# Substitutions in an antibody Fv modelled against a Bacteroidota RNA-binding protein

The target is an RNA-binding protein from Bacteroidota, possibly a single domain of it. The site is largely helical and mixes charged, polar and hydrophobic side chains. The binder is an antibody Fv.

Target sequence: MGAMSITDALKQVMESSGWKQRIHEIRLRRDWETIVGKTIARYTSELSLRSGRLTLGTSVAPLKQELHFAKDTIKANINEYYKETVVVEVIIR

Starting Fv: VH: EVQLQQSGAELVRPGASVKLSCTASGFTSSVYFIHWVKQRPEQGLEWIGRIYLAIGSTRYAPKFQDKATITADTSSNTAYLQLSSLTSEDTAVYYCTRSLNVIPIEMDYWGQGTTLTVSS VL: DIQMTQTTSSLSASLGDRVTISCRASQDVGNFLNWYQQKPDGTVKLLIYYADRLESGVPSRFSGSGSGTDYSLTISNLEQEDIATYFCQQGTFRSSTFGGGTKLEIK

The predicted pose of the binder on its target:
């Protein structure tokens, strides 16, 4: 009783050191086109995830406007795709 | 392998309601929108509305807000279009179509269409 | 709402011709404009997305162009299988609207 498995110890280190957040960002970059589609992925110039805050940037002004309207849907889509809370806030740049 | 299968033709009387279905198969993700599109004989396509299948959130064209109700059953990957208070103006072919993900920019898969006839 | 206008409702051309179909939006749609082909049997498929990008499996004789409010679909070297009705469509998060369609016939 009280002995922590190697798996549990790794999870604890990942959470306390921010490793989980870094893994989420890598995973999100890999899956980005699948989540947002061809056009958004092609014109995404900035994609970062820090402390649940997703920064999503584009230099295409009409797309930026549409992304502002879609913030809550983007968050819901990502969290549903992974079946966990990965994003708590979306920032469009 | 990837397809949208729509329910069969319907013949209904004015004043009734009807519920059409669209079942997705072969897709590897539940992250997409299903749209419904109306085409009256010898006329163009009219967007009715969409549903985000995973969550059930909807958006409608203003013309259809009091006519159409779009729902989904995520366990069966099926979207539904319910049309109420049917009139001859509702006689049309109804298509379901998919757009991928967060912003539905393009509709890359289309169902075969369902013919609805409202007899006068 | 954004209105999409295809002023030419019907168009006749000969095999081998180059045809251009026009679409005008009531406001700038930021290249969120797509082209669809509807065959006489009712089958619909995507041809062009984001104004000028060719969908996978679509012949290279199809091309899209334009920006802002004015867009075009061009079919070079017209073939018999190109008999269809062609629709433009703007599709954004807020709305989706189709043009009235252009029916293409071979003389």
């Amino acid at each position: 009783m009280g002995a922590m498995s190697i798996t549990d110890a790794l999870k604890q280190v990942m959470e306390s050191s921010g490793w989980k957040q870094r893994i989420h960002e890598i995973r999100l970059r890999r899956d980005w086109e699948t989540i947002v589609g061809k056009t958004i992925a092609r014109y995404t110039s900035e994609l970062s995830l820090r402390s649940g805050r997703l920064t999503l940037g584009t230099s295409v002004a009409p797309l930026k406007q549409e992304l502002h309207f879609a913030k809550d849907t983007i968050k819901a889509n990502i969290n549903e795709y992974y079946k966990e809370t990965v994003v708590v806030e979306v920032i469009i740049r | 392998e990837v397809q949208l299968q729509q329910s069969g033709a319907e013949l209904v009387r004015p004043g009734a309601s009807v519920k059409l279905s669209c079942t997705a198969s072969g897709f590897t993700s539940s992250v997409y929108f299903i749209h419904w599109v109306k085409q009256r004989p010898e006329q163009g396509l009219e967007w009715i509305g969409r549903i985000y299948l995973a969550i059930g959130s909807t958006r409608y064209a203003p013309k259809f807000q009091d006519k159409a109700t779009i729902t989904a059953d995520t366990s069966s990957n099926t979207a539904y279009l319910q049309l109420s208070s049917l009139t001859s103006e509702d006689t049309a072919v109804y298509y379901c179509t998919r757009s991928l993900n967060v912003i539905p920019i393009e509709m890359d898969y289309w169902g075969q269409g369902t013919t609805l006839t409202v007899s006068s | 709402d954004i209105q999409m206008t295809q002023t030419t409702s019907s168009l006749s051309a000969s095999l081998g011709d180059r045809v251009t179909i026009s679409c005008r939006a009531s406001q700038d749609v930021g290249n969120f404009l797509n082209w669809y082909q509807q065959k006489p049997d009712g089958t619909v498929k995507l041809l062009i997305y984001y104004a000028d990008r060719l969908e996978s499996g679509v012949p290279s004789r199809f091309s899209g162009s334009g920006s802002g409010t004015d867009y075009s679909l061009t079919i070079s070297n017209l073939e018999q299988e190109d008999i269809a009705t062609y629709f433009c469509q703007q599709g954004t998060f807020r709305s989706s609207t189709f043009g009235g369609g252009t029916k293409l016939e071979i003389k």

All structures and binding outcomes below are computational estimates, and none has been measured. Heavy- and light-chain residues carry the prefixes H: and L:, target residues carry none, and numbering is sequential along each chain.

In the starting model, CDR-H1 and CDR-H2 sit against Asn77, Glu80 and Tyr81, while CDR-H3 reaches from Val36 and Gly37 across to Glu66, Ala70 and Thr73. The light chain covers Lys38, Thr39, Arg42 and Tyr43 on one side and the surface around Glu66 on the other. Each variant is built on the current lead, the best design up to that point, and compared with it.

## CDR-H2 at Asn77

Following H:Y52Q, the target is predicted to be bound better than by the starting design. H:Tyr52 packs against Asn77 and hydrogen-bonds to it, whereas the glutamine only grazes that residue in this model. The contacts therefore do not explain the gain, although a slimmer, flexible side chain may sit more easily against this helix. The variant becomes the current lead.

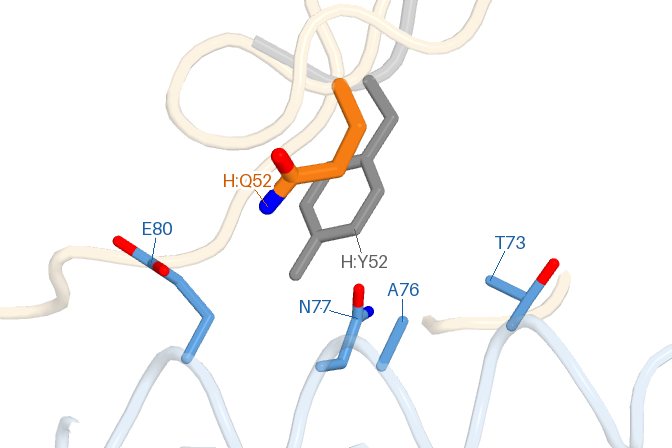
H:Y52Q beside Thr73, Ala76, Asn77 and Glu80, with the old side chain in gray, the new one in orange and target residues in blue. Dashes in these pictures mark polar contacts in a single prediction; only those that persist from model to model count as bonds in the text.

## The light-chain contacts

Together, L:Y50M and L:E55T are predicted to disfavor binding. Methionine keeps the packing of L:Tyr50 against Thr39 and Tyr43, but threonine gives up the salt bridge from L:Glu55 to Lys38 and finds no stable partner. The lost charge pair is a plausible cause, though the loss of the aromatic ring may also count. Neither substitution is kept.

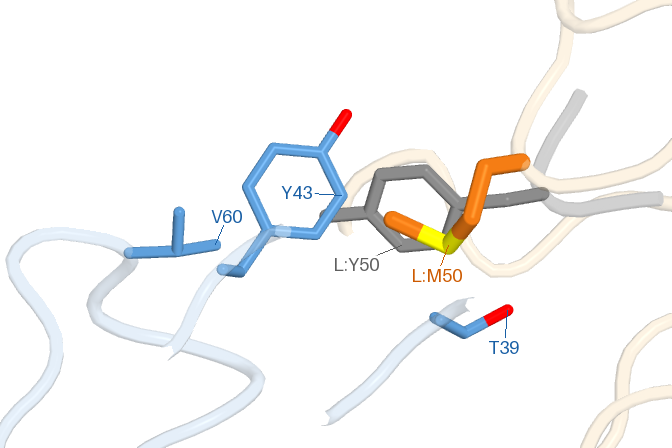
L:Y50M with Thr39, Tyr43 and Val60 of the target.

Computed binding after L:Y49K and L:T92Y is much weaker. In the current lead, the framework residue L:Tyr49 rests on Lys38 and L:Thr92 rests on Glu66. The variant cannot be placed reliably on the target, so its contacts are unknown. A lysine beside Lys38 could be repelled, and a tyrosine could be too large for the threonine's space, but the two effects cannot be separated. Both substitutions are dropped.

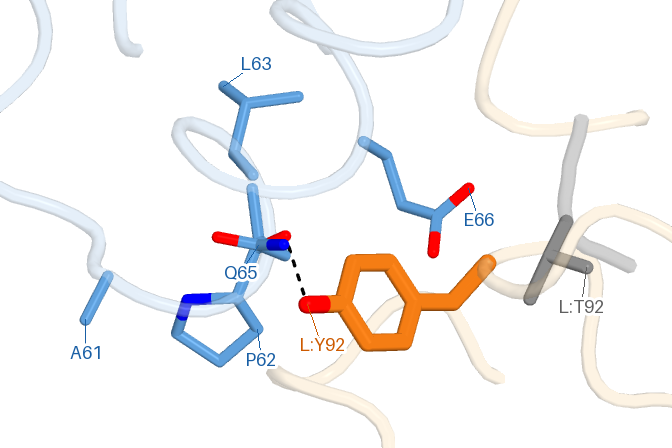
L:T92Y near Pro62, Leu63, Gln65 and Glu66.

## The heavy-chain loops

Predicted affinity after H:E106K stands below that of the current lead. H:Glu106, in CDR-H3, only brushes Lys38 and Thr39, and the lysine makes no lasting contact. Since charges act over a distance, turning an acid into a base near Lys38 probably replaces attraction with repulsion. The glutamate stays.

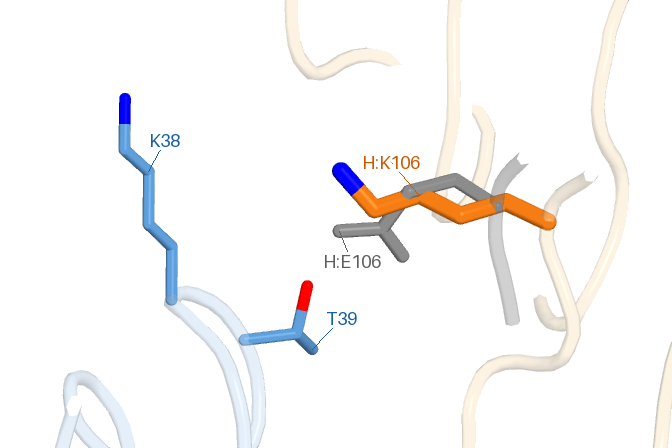
H:E106K next to Lys38 and Thr39.

Following H:S30N and H:I103V, the target is expected to be bound far better than by the current lead. H:Ser30 lightly touches Glu80, and the asparagine extends this loose contact to Tyr81 and Lys83. H:Ile103 packs against Ile40, Glu66 and Leu67, while the shorter valine keeps only Glu66.

Elsewhere, H:Ser29 gains a hydrogen bond to the Thr34 backbone, H:Val31 meets Ile35, and H:Phe33 meets Thr73 as L:Phe93 leaves it. This suggests that the heavy chain settles differently on the target, although this variant alone cannot assign the gain to either substitution. Both are carried forward.

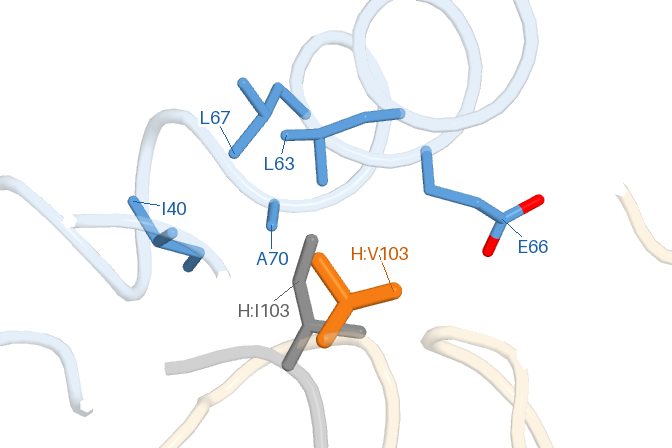
H:I103V among Ile40, Leu63, Glu66, Leu67 and Ala70.

H:Q52R in CDR-H2 disfavors binding in the prediction. In the current lead, H:Gln52 now hydrogen-bonds to Asn77, whereas arginine merely packs against Ala76 and Asn77. H:Ile55 loses Ala76, and the CDR-H1 contacts with Thr34 and Ile35 disappear. With tyrosine also faring worse than glutamine, the position seems to suit a polar side chain of moderate size. Glutamine is retained.

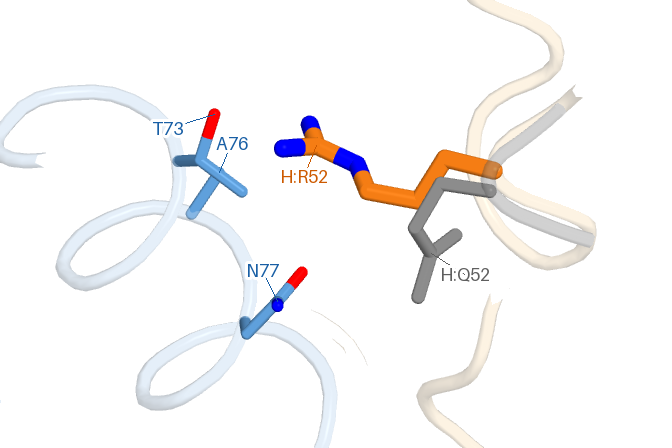
H:Q52R against Thr73, Ala76 and Asn77.

## Around Arg42, Gly37 and Phe69

Modelled binding after L:R53W is about the same. L:Arg53, in CDR-L2, hydrogen-bonds to Tyr43 but lies close to the like charge of Arg42. Tryptophan removes both features and packs against Arg42, so the gain and loss may cancel. The current lead is unchanged.

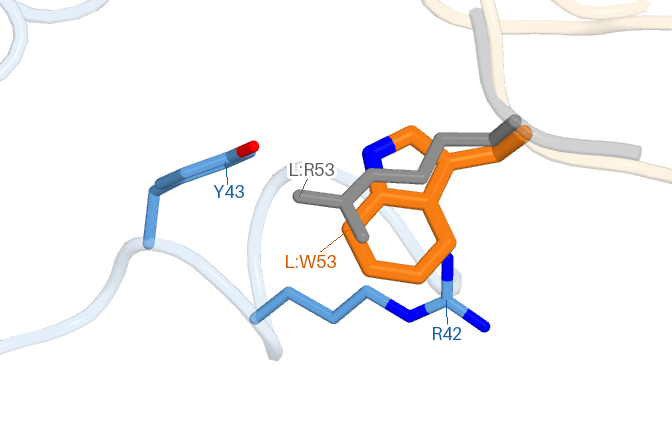
L:R53W with Arg42 and Tyr43.

Predicted affinity after H:L100N stands roughly level with that of the current lead. H:Leu100 packs on Gly37, while asparagine skims the stretch from Glu33 to Gly37. L:Phe93 regains Thr73, and the bond from H:Ser29 to Thr34 is lost. Neither that bond nor the leucine's packing appears essential, but the substitution brings no advantage and is not adopted.

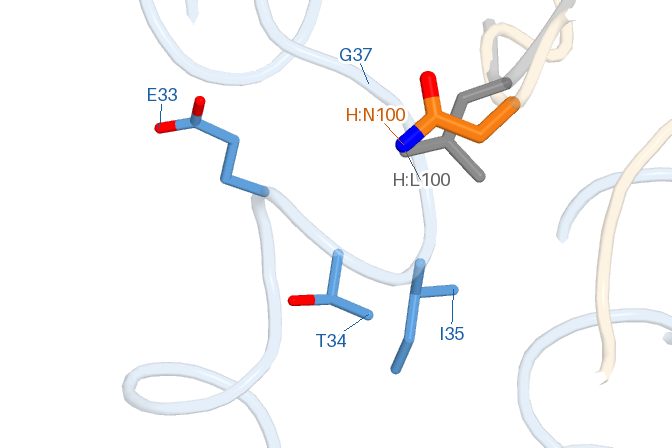
H:L100N beside Glu33, Thr34, Ile35 and Gly37.

Following L:F93W, the target is predicted to be bound about as well as by the current lead. Both residues make a backbone hydrogen bond with Glu66 and pack against Phe69 and Ala70, and the larger ring also reaches Thr73. Either aromatic seems to cover this patch adequately. Phenylalanine remains.

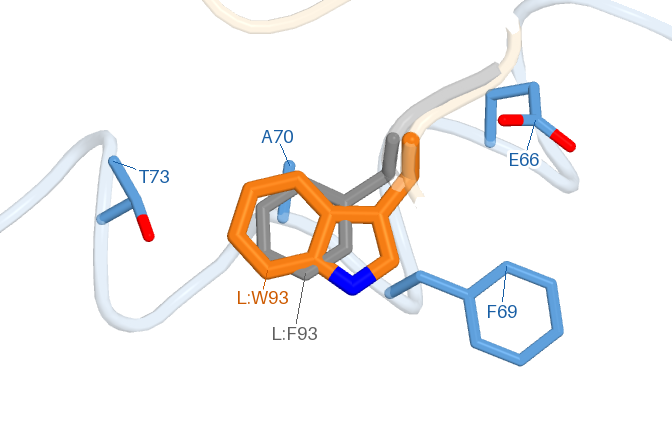
L:F93W over Glu66, Phe69, Ala70 and Thr73.

## CDR-H3 and CDR-H1 across the site

The reversion H:V103I is computed to disfavor binding. Isoleucine again reaches Ile40 and Leu67 as well as Glu66, and H:Asn30 gains a hydrogen bond to Glu80. However, H:Ser29, H:Val31 and H:Leu100 lose their contacts with Thr34, Ile35 and Gly37, respectively, so the extra methylene may hold the heavy chain away from that stretch. Because H:Asn30 is present in both designs, the comparison shows that valine itself contributes, and it is kept.

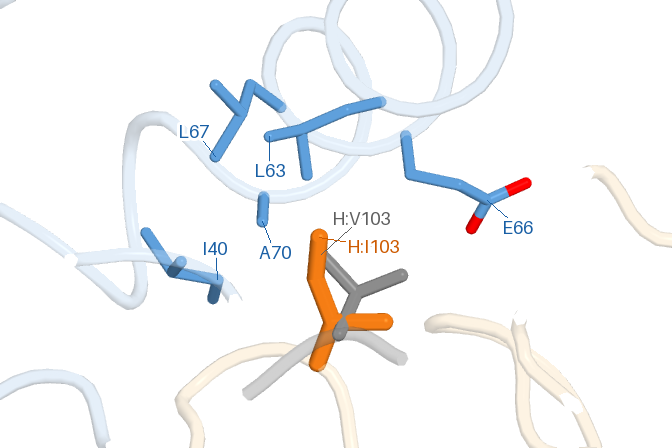
H:V103I among Ile40, Leu63, Glu66, Leu67 and Ala70.

Predicted binding after H:N101K is much weaker. Asparagine and lysine both pack on Gly37. The variant gains a salt bridge from L:Arg94 to Glu66 and packing of L:Phe93 on Thr73, but H:Ile55 loses Ala76 and Glu80, and H:Ser29 loses Thr34. The local contact does not account for so large a drop; a long, positive side chain may be poorly accommodated near Lys38. The substitution is discarded.

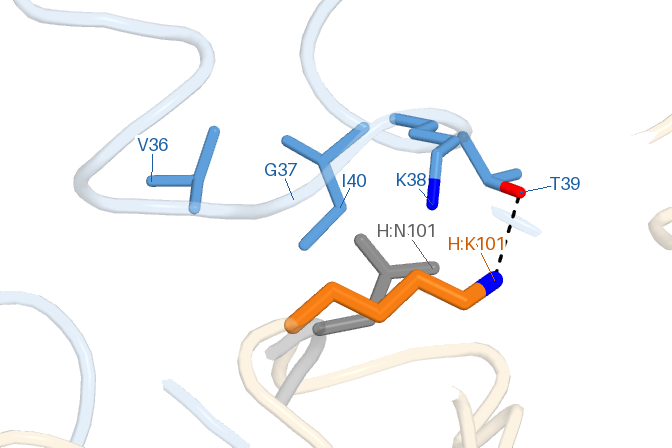
H:N101K along the segment from Val36 to Ile40.

Expected affinity after H:V31L falls below that of the current lead. H:Val31 fits against Ile35, Asn77, Glu80 and Tyr81. Leucine keeps all but Ile35, and nearby H:Ser29 loses its bond to Thr34, while L:Phe93 picks up Thr73. The longer side chain may fit this spot less snugly, and valine stays.

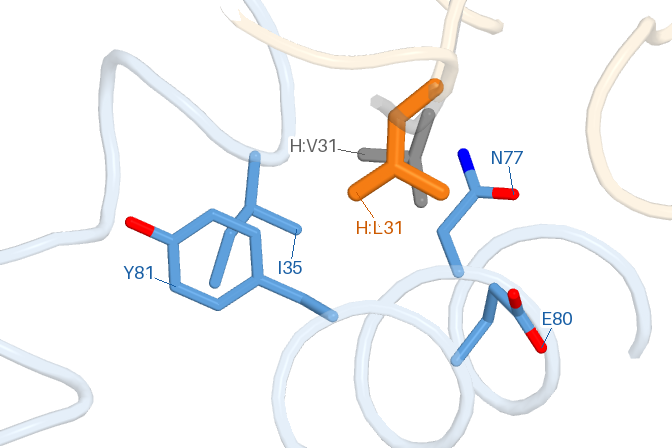
H:V31L with Ile35, Asn77, Glu80 and Tyr81.

Following H:V103N, the target is predicted to be bound far worse than by the current lead. Asparagine packs on Glu66, as valine does, and adds a hydrogen bond to it. H:Ser29 shifts from Thr34 to Tyr81, H:Val31 loses Ile35, and H:Ile55 loses Glu80. The new bond probably fails to repay the cost of placing an amide near Leu67 and Ala70. Given the isoleucine result, the position appears to need a residue that is both small and nonpolar, and valine is retained.

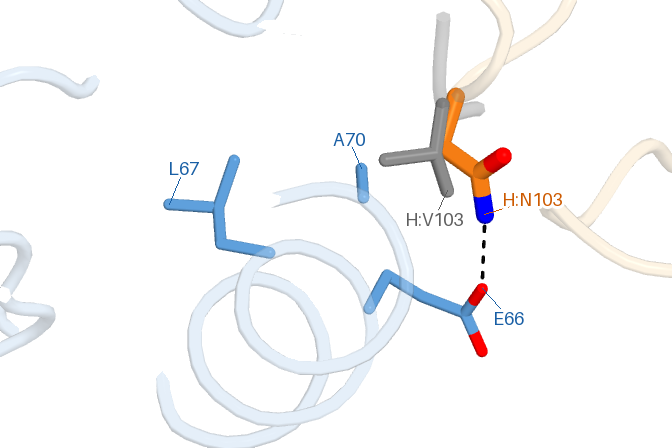
H:V103N beside Glu66, Leu67 and Ala70.

H:P104N within CDR-H3 favors binding in the prediction. Proline only packs on Thr39, whereas asparagine both packs on it and hydrogen-bonds to it. H:Asn101 trades its Gly37 contact for a bond to the Val36 backbone, and H:Gln52 now packs on Thr73 and bonds to its backbone. H:Val31 loses Ile35 and H:Ile55 loses Glu80. The amide suits the threonine hydroxyl, and removing the proline ring may also let the loop relax. This variant becomes the current lead.

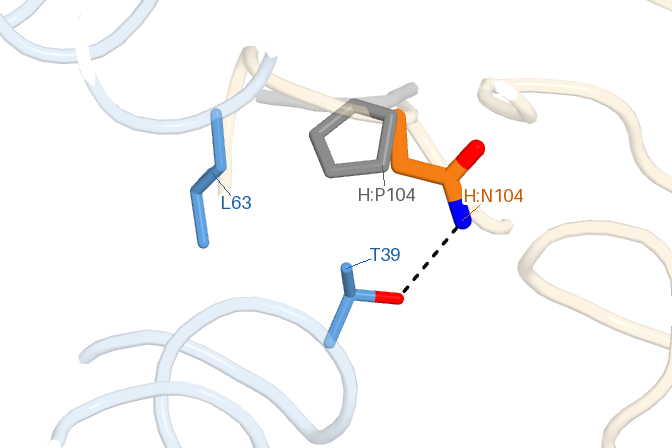
H:P104N with Thr39 and Leu63.

## The helix from Glu66 to Tyr81 and the loops facing it

Computed binding after H:V31I and L:F93Y is much weaker. Isoleucine keeps Glu80 and Tyr81 but exchanges Asn77 for Ile35, while tyrosine reproduces the phenylalanine's contacts with Glu66, Phe69 and Ala70. H:Gln52 loses its hold on Thr73, and H:Glu106 loses a hydrogen bond to the Thr39 backbone. Crowding at H:31 would agree with the leucine result, but neither substitution is tested alone. Both are set aside.

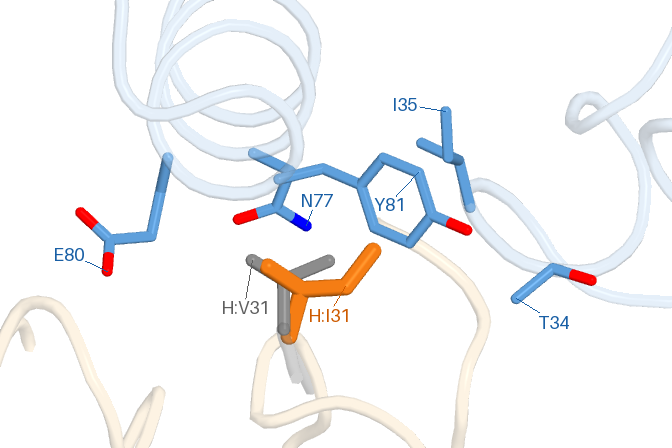
H:V31I near Thr34, Ile35, Asn77, Glu80 and Tyr81.

Predicted affinity after H:L100I and L:F93Y stands below that of the current lead. Isoleucine adds Val36 to the leucine's Gly37 contact, and tyrosine keeps the phenylalanine's contacts while hydrogen-bonding to Thr73. New packing also appears on Gly37, Ala70 and Phe69, yet H:Gln52 loses Thr73 and H:Asn101 loses its bond to Val36. Both variants containing L:Tyr93 separate H:Gln52 from Thr73, which hints at competition there without establishing the cause. Neither substitution is kept.

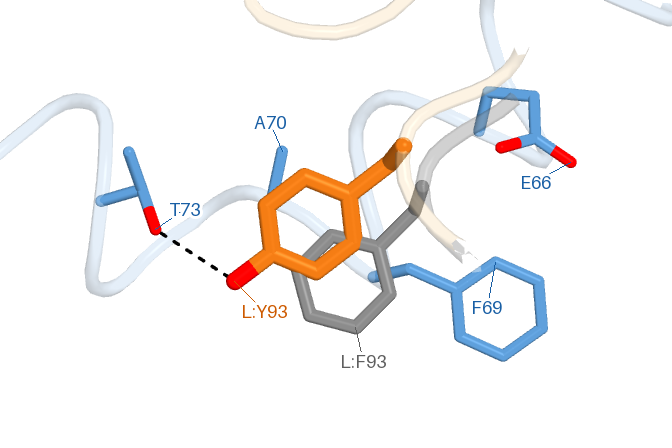
L:F93Y over Glu66, Phe69, Ala70 and Thr73.

## What the predictions favor at this site

The best design overall carries H:S30N, H:Y52Q, H:I103V and H:P104N, with the light chain unchanged. Its interface is modelled with confidence, and it is predicted to bind far better than the starting Fv.

Final Fv: VH: EVQLQQSGAELVRPGASVKLSCTASGFTSNVYFIHWVKQRPEQGLEWIGRIQLAIGSTRYAPKFQDKATITADTSSNTAYLQLSSLTSEDTAVYYCTRSLNVVNIEMDYWGQGTTLTVSS VL: DIQMTQTTSSLSASLGDRVTISCRASQDVGNFLNWYQQKPDGTVKLLIYYADRLESGVPSRFSGSGSGTDYSLTISNLEQEDIATYFCQQGTFRSSTFGGGTKLEIK

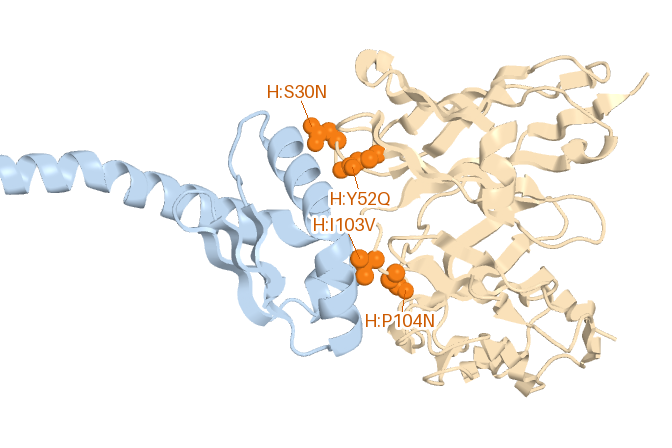
The whole final complex, with the target in pale blue, the binder in pale orange and the side chains that differ from the start as orange spheres.

The predictions favor compact nonpolar residues at two heavy-chain positions: H:Val103 against Leu63 and Glu66, and H:Val31 against Asn77, Glu80 and Tyr81. They favor neutral amides where the target offers hydrogen-bond partners, with H:Gln52 at Thr73 and Asn77, H:Asn101 at the Val36 backbone, and H:Asn104 at Thr39. H:Asn30 accompanies these, but its own contribution is unresolved.

Near Lys38 and Thr39, the preferred designs keep the acids H:Glu106 and L:Glu55 and the rings of L:Tyr49 and L:Tyr50, although these light-chain residues are tested only in paired substitutions. Phenylalanine or tryptophan at L:93 covers Phe69 and Ala70, and L:53 and H:100 tolerate some change.

The models argue against adding lysine near Lys38, enlarging the side chains at H:31, H:52 or H:103, and placing an amide at H:103. An added local contact is not enough on its own, since several variants gain one while losing contacts elsewhere and are predicted to bind more weakly.